The target is an ImmA/IrrE family metallo-endopeptidase from Thomasclavelia ramosa.

Target sequence: MEVDELLKMNFEDFCRFNNIIISFDDILPTKIKGMCVHNDEYYEIILNSKQAINIQKEALLHELVHVLKDHFSHDCKLTPEECDKEVDKIIDKFKFEIASCFDLSMF

Starting minibinder sequence: GGYKVISIEKGDELLSEEELDKIIKRVVKVMRKLLPDVSLEDVEVIQISKHNIRLRIGGVPVKIHLDKFN

Co-folded model of the target and the binder:
């Protein structure tokens, strides 16, 4: 699945289909934008609710791209920096669309 | 402090041991919401980079997304 397809679909259905749980936390330091937990069959993406909304949406897309590109796989051959560069390229490509996507108030 | 560090990539001078310790302690507190029995000694720091910290906490892979700069 391509990221542009992700941005066009019903996000709740996407998460349900892909076993993704979105949650929010307010005890993380502001240096942390978010975190992703790969627990068995599920991914839990935890957003730092102390961040501005657009930062939370950007962090959400960041973690979703890591999931879509299998960066959590044991078979992943990319270094952390290579994974981040791949994600950064994708995020930069869609940065103007992010603000209109992911209605975080529904969670 | 109480957790294992398996590897750290050279060249990441953005995190001091003190900063890492603070981050790990807060992450463990968050993780106890999902895995109530985990503690600091269940944490393995797998890899640290500019943008991310990769951990295992009670065997569960966890990736922390950091502010890229400064």
């Amino acid at each position: 699945m391509e990221v542009d397809e992700l941005l066009k679909m019903n996000f709740e259905d996407f998460c349900r289909f892909n076993n993704i749980i979105i949650s929010f936390d307010d005890i993380l330091p502001t240096k942390i934008k978010g975190m992703c937990v790969h627990n068995d069959e599920y991914y839990e993406i935890i957003l730092n609710s102390k961040q501005a909304i657009n930062i939370q949406k950007e962090a959400l897309l960041h973690e979703l791209v890591h999931v879509l590109k299998d960066h959590f796989s044991h078979d992943c051959k990319l270094t952390p920096e290579e994974c981040d560069k791949e994600v950064d390229k994708i995020i930069d490509k869609f940065k103007f669309e992010i603000a209109s996507c992911f209605d975080l108030s529904m969670f | 402090g109480g957790y294992k560090v398996i590897s750290i990539e050279k060249g990441d001078e953005l995190l001091s041991e003190e900063e890492l310790d603070k981050i790990i302690k807060r992450v463990v507190k968050v993780m106890r919401k999902l895995l109530p029995d985990v503690s600091l000694e269940d944490v393995e720091v797998i890899q640290i980079s500019k943008h991310n910290i990769r951990l295992r906490i009670g065997g569960v892979p966890v990736k922390i997304h950091l502010d890229k700069f400064n």

Every structure here was computed, and every statement about binding is inferred from those models, not measured.

The first round, Val60Ala/Ile64Phe, was predicted to weaken binding greatly. Both positions lie in the binder's third strand, which paired with a target strand. Alanine lost the valine's contact with target Asn39, while phenylalanine lay against target Met35 and Val37 instead of Ile32 and Met35. The binder adopted a different pose, perhaps to accommodate the ring, though neither swap was tested alone. The starting design remained the current lead.

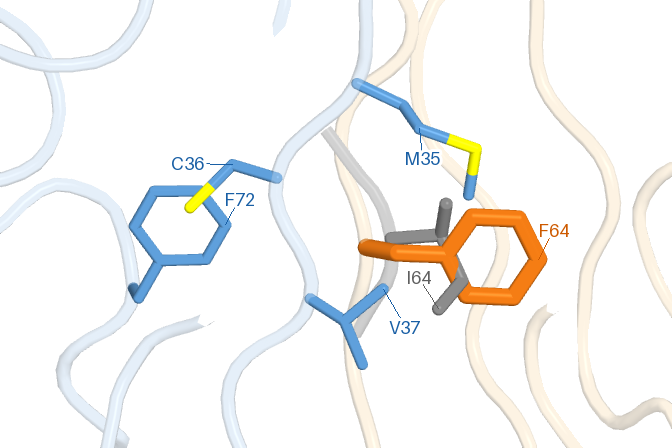
Ile64Phe near target Met35, Cys36, Val37 and Phe72, with the old binder laid onto the new pose, the old side chain gray, the new one orange and target residues blue. Each close-up shows one of several predicted models, with close polar atoms joined by dashes; only those that persist from model to model count as bonds in the text.

Leu15Glu/Met31Gln was predicted to weaken binding and was dropped. The binder's loop residue Leu15 had rested against target Lys31, a contact glutamate did not keep. In the binder's first helix, Met31 had covered target Met35 and Val37, which glutamine only grazed. Polar groups probably suited these nonpolar contacts poorly.

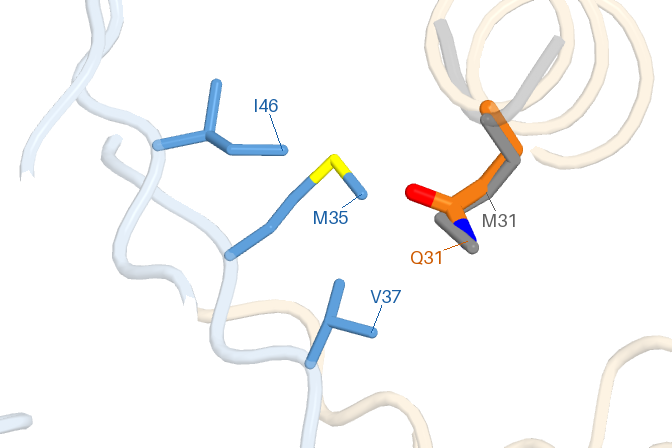
Met31Gln beside target Met35, Val37 and Ile46.

Leu34Arg/Lys63Arg/Lys68Phe left predicted binding about the same. The binder's Arg34 exchanged contact with target Val37 for a salt bridge to Glu44 and a hydrogen bond to Ser23. In the third strand, Arg63 lost the lysine's salt bridge to target Glu63 but bonded to the His71 backbone, while Phe68 only brushed target Lys31. The new polar contacts brought no net gain, and the current lead stood.

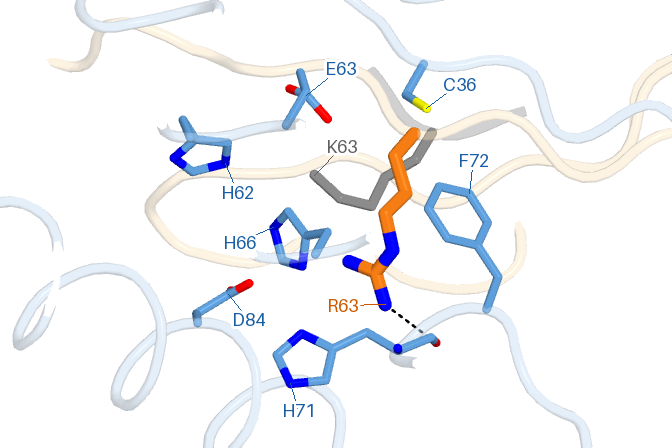
Lys63Arg among target Cys36, His62, Glu63, His66, His71, Phe72 and Asp84.

Glu19Gln/Arg56Asn also made little difference to predicted binding. The binder's helical Glu19 had only skimmed target Lys31, and glutamine made no lasting contact. Position 56, in the second strand, engaged the target in neither form, so there was little to lose.

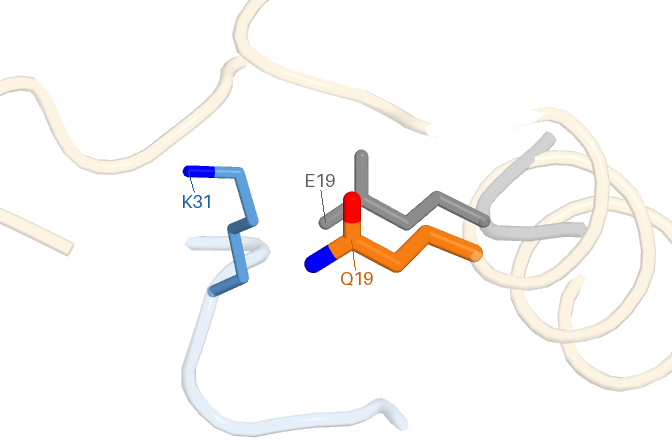
Glu19Gln near target Lys31.

With Val27Leu/Ser49Gln/Arg54Asn, predicted binding held level. The binder's larger Leu27 reached from the helix to target Ile32 and Met35, and Gln49 met target Glu81. However, the shorter Asn54 in the second strand loosened contact with target Pro80, and binder Met31 slipped off target Met35. Gains and losses may have cancelled.

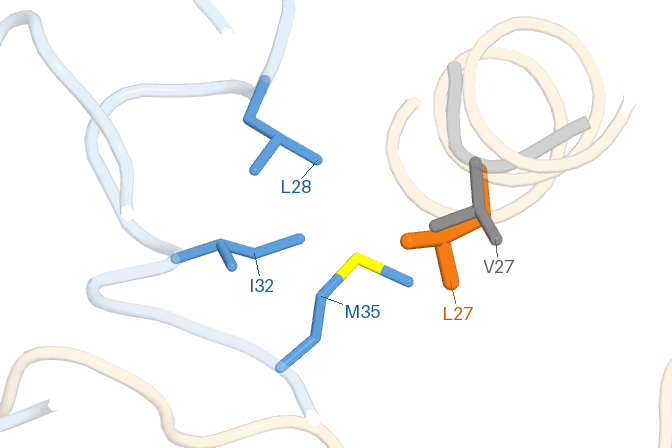
Val27Leu beside target Leu28, Ile32 and Met35.

Ile23Val/Arg26Glu was predicted to leave binding essentially unchanged. Shortening the binder's helical residue 23 reduced its contact with target Ile32. Glutamate at 26 still lay against target Pro29 but could not donate the arginine's hydrogen bond to the Ile27 backbone, which therefore seemed dispensable.

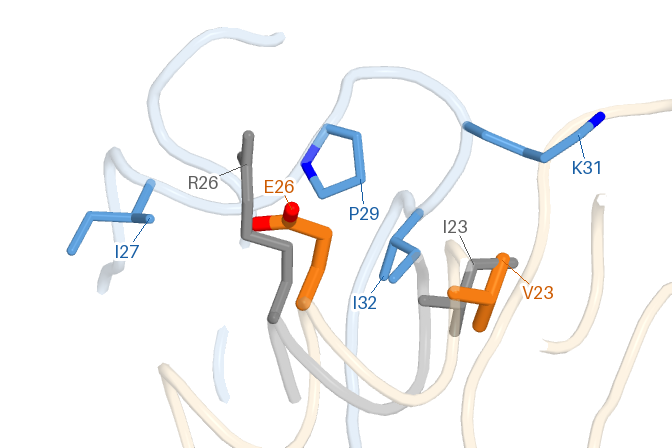
Arg26Glu and Ile23Val near target Ile27, Pro29, Lys31 and Ile32.

Lys50Asn/Lys63Val/His65Ser had no clear effect on predicted binding. The binder's loop position 50 stayed out of contact. Its Val63 retained target Phe72 but lost His66 and the salt bridge to Glu63, while its Ser65 gave up target His62 and bonded to Glu63. Both strand residues kept their backbone hydrogen bonds to target Lys33, Gly34 and Cys36, which may explain the tolerance.

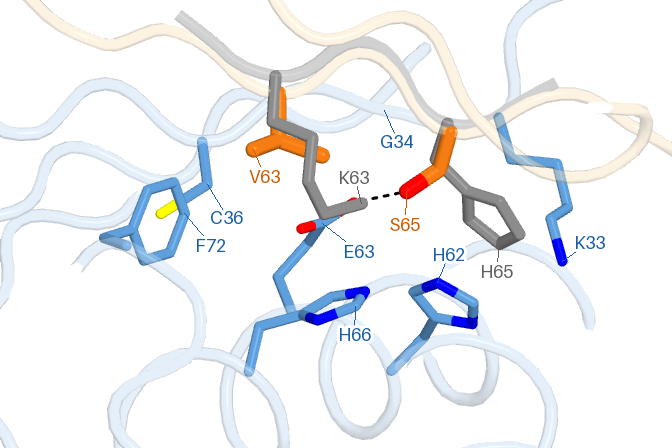
His65Ser and Lys63Val with target Lys33, Gly34, Cys36, His62, Glu63, His66 and Phe72.

For Val30Ala/Leu34Lys, the prediction was again similar binding. The binder's Val30 had spanned target Asp25, Ile27, Leu28, Met35 and Ile46, whereas alanine reached only Ile27 and Leu28. Binder Lys34, like arginine earlier, engaged target Glu44 and Ser23, possibly offsetting the smaller nonpolar footprint.

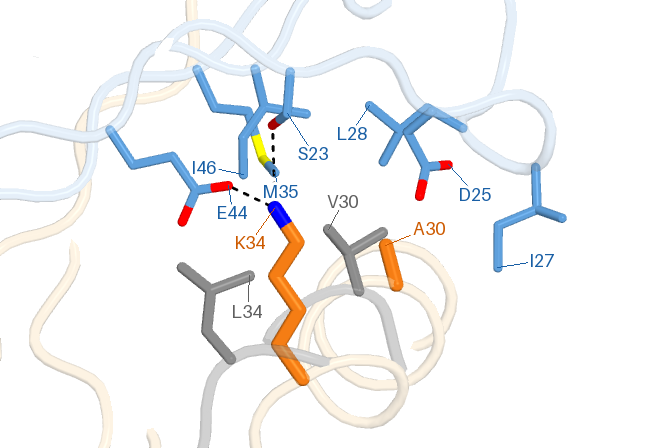
Val30Ala and Leu34Lys near target Ser23, Asp25, Ile27, Leu28, Met35, Glu44 and Ile46.

Leu34Val/Leu66Ile was predicted neither to strengthen nor to weaken binding. The binder's shorter Val34 drew back from target Val37 and Glu44, while Ile66, at the end of the third strand, settled more closely against target Ile32. These small shifts left the current lead in place.

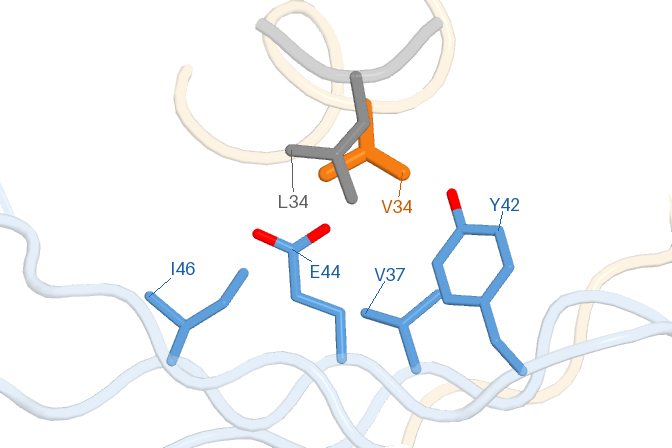
Leu34Val near target Val37, Tyr42, Glu44 and Ile46.

Ser49Tyr/His65Met/Leu66Met produced no appreciable change in predicted binding. The binder's Tyr49 hydrogen-bonded to target Glu81, and Met66 met target Ile32. Binder Met65 preserved the strand pairing, its flexible side chain lying along target Gly34, Met35, Cys36 and Glu63 instead of His62. Meanwhile, binder Gln47 left target Pro80 and binder Lys63 left target His66, so contacts were largely redistributed.

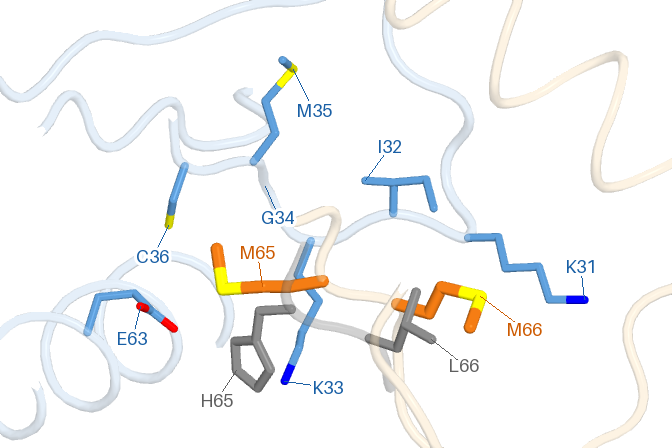
His65Met and Leu66Met with target Lys31, Ile32, Lys33, Gly34, Met35, Cys36 and Glu63.

After Glu19Val/Arg26His/His51Tyr, predicted binding stayed where it was. The binder's Val19 leaned on target Lys31, and its loop residue Tyr51 lost the histidine's faint contact with target Asp88. Binder His26 kept target Pro29 without bonding to the Ile27 backbone, again suggesting that this bond mattered little.

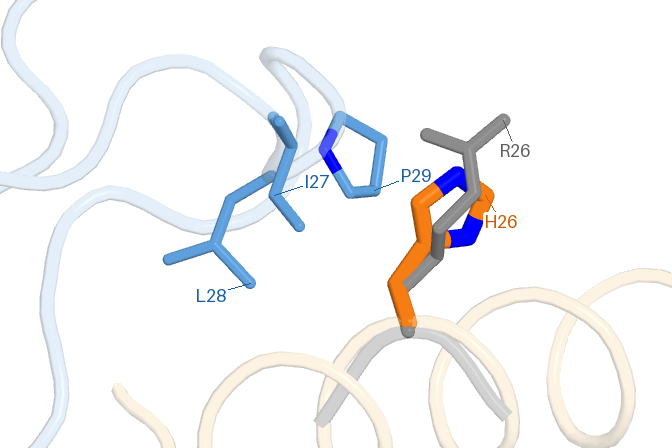
Arg26His beside target Ile27, Leu28 and Pro29.

Leu66Asn/Asp67Glu was likewise neutral for predicted binding. Asparagine, like the binder's leucine before it, made only glancing contact with target Lys31, Ile32 and Lys33. The binder's Glu67 lost contact with target Lys33 but kept the backbone hydrogen bond to Lys31, which needs no particular side chain.

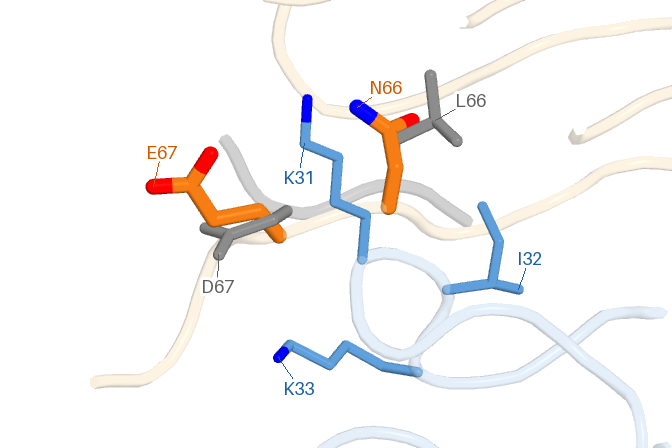
Asp67Glu and Leu66Asn along target Lys31, Ile32 and Lys33.

Gln47His/Lys63Ile was predicted to strengthen binding and became the current lead. In the binder's first strand, His47 kept the contact with target Pro80 and added packing and a hydrogen bond to Glu81. Binder Ile63 gave up the salt bridge to target Glu63 but, unlike valine earlier, touched both His66 and Phe72. A branched, nonpolar side chain plausibly suited both the strand and these rings. Binder Ser49 and Asn52 also gained hydrogen bonds to target Asp84 and His62, respectively. Neither swap could be credited alone.

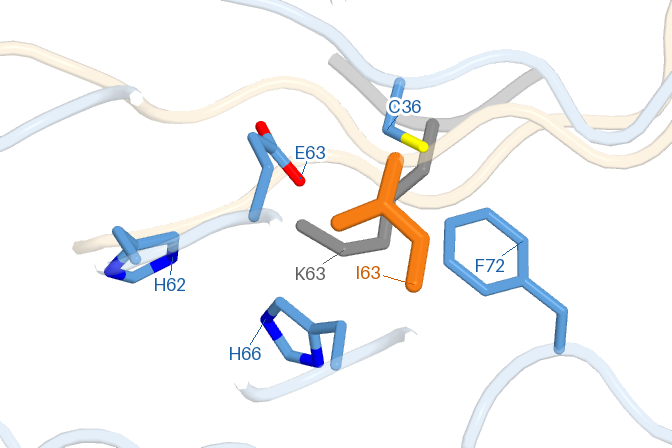
Lys63Ile among target Cys36, His62, Glu63, His66 and Phe72.

On this new background, Met31Phe/His65Arg was predicted to weaken binding and was not kept. The binder's rigid Phe31 touched target Val37 but not Met35. Binder Arg65 formed a salt bridge with target Glu58, yet lost the histidine's contact with Ala59 and backbone bond to Glu63. Both replacements of binder Met31 had now accompanied setbacks, although neither was isolated, and its contact with target Met35 had also lapsed in a neutral round.

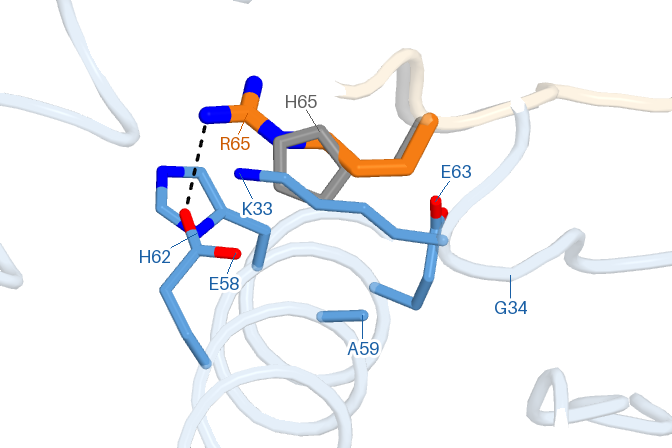
His65Arg with target Lys33, Gly34, Glu58, Ala59, His62 and Glu63.

Lys29Ile/Val30Leu/Leu34Glu gave predicted binding comparable to the current lead's. Along the binder's helix, Ile29 and Leu30 both lost target Ile27, and Glu34 left target Val37 and Glu44 to graze Asn39 and Tyr42. The salt bridge from binder Lys33 to target Asp25 also disappeared. The contacts did not explain why these losses cost so little.

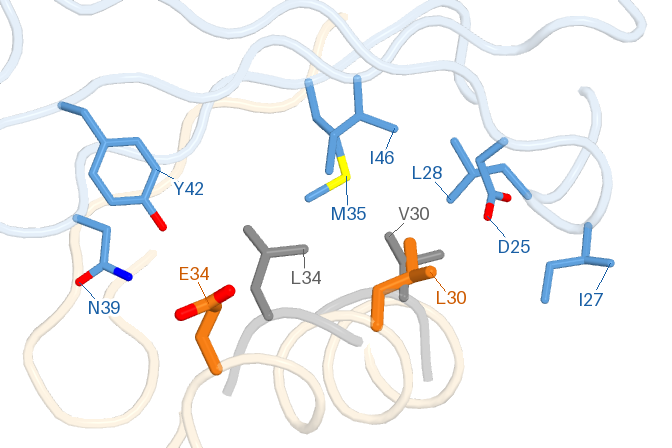
Val30Leu and Leu34Glu near target Asp25, Ile27, Leu28, Met35, Asn39, Tyr42 and Ile46.

His47Glu/Ile63Trp was predicted to weaken binding, so both earlier residues stayed. The binder's Glu47 kept target Pro80 but lost Glu81, whose like charge may have repelled it. Binder Trp63 added contact with target His71, but binder Asn52 and His65 lost hydrogen bonds to target His62, Glu58 and Glu63. The bulky indole may have disturbed the surrounding fit.

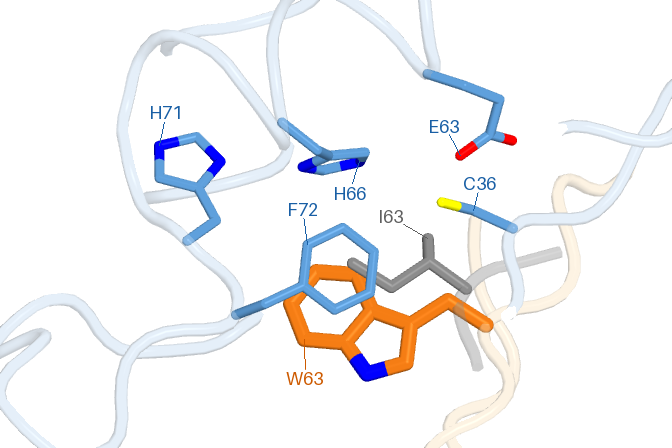
Ile63Trp among target Cys36, Glu63, His66, His71 and Phe72.

Predicted binding hardly moved with Ile23Val/Arg54Ser. The binder's Val23 still reached target Ile32, whereas Ser54 lost the arginine's contact with target Pro80 and its salt bridge to Asp84. As with asparagine earlier, shortening this position was tolerated, suggesting that arginine had contributed little overall.

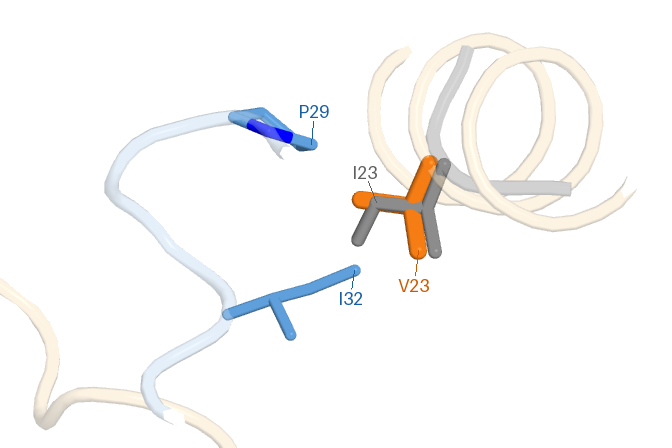
Ile23Val beside target Pro29 and Ile32.

Asn52Asp/Arg54Tyr/Val60Leu was predicted to strengthen binding and took over as the current lead. The binder's Tyr54 spread across target His66, Pro80, Cys83 and Asp84, hydrogen-bonding to Asp84 and the Pro80 backbone. Its ring and hydroxyl appeared well matched to this partly polar surface. Nearby in the second strand, binder Asp52 bonded to target His62 and His66, despite lying close to the like charges of Glu63 and Asp84. Binder Leu60 kept target Asn39 and extended to Val37. The gain belonged to the swaps as a group.

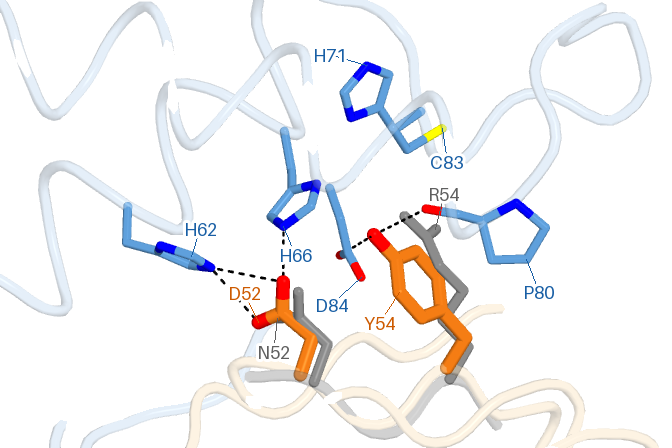
Arg54Tyr and Asn52Asp with target His62, His66, His71, Pro80, Cys83 and Asp84.

The best design overall carried Gln47His/Asn52Asp/Arg54Tyr/Val60Leu/Lys63Ile. It was predicted to bind more strongly than the starting design, with a confidently modelled interface.

Final sequence: GGYKVISIEKGDELLSEEELDKIIKRVVKVMRKLLPDVSLEDVEVIHISKHDIYLRIGGLPVIIHLDKFN

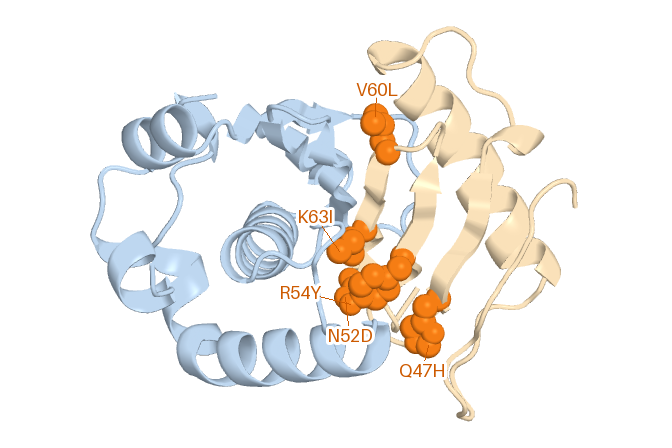
The whole final complex, with the target pale blue, the binder pale orange and the side chains that differ from the start shown as orange spheres.

For this target, the predictions favored a binder strand whose positions 61, 63, 65 and 67 paired with the target backbone from Lys31 to His38. Around that pairing they favored medium-sized nonpolar binder residues: methionine at 31 and isoleucine at 64 over target Met35, leucine at 60 against target Val37, and isoleucine at 63 against target His66 and Phe72. Facing the target's helices, they favored binder rings that could both pack and hydrogen-bond, with histidine at 47 near target Pro80 and Glu81, tyrosine at 54 near target Pro80 and Asp84, and histidine retained at 65. Aspartate at binder position 52 supplied an acceptor for target His62 and His66.

Binder positions 19, 26, 34, 49 and 66 tolerated varied chemistry, and new salt bridges did not reliably help. The predictions argued against large aromatics at binder positions 31, 63 and 64, glutamine at 31, glutamate at 15 or 47, alanine at 60 and arginine at 65. Because every swap came with others, these preferences rest on combinations rather than on single residues.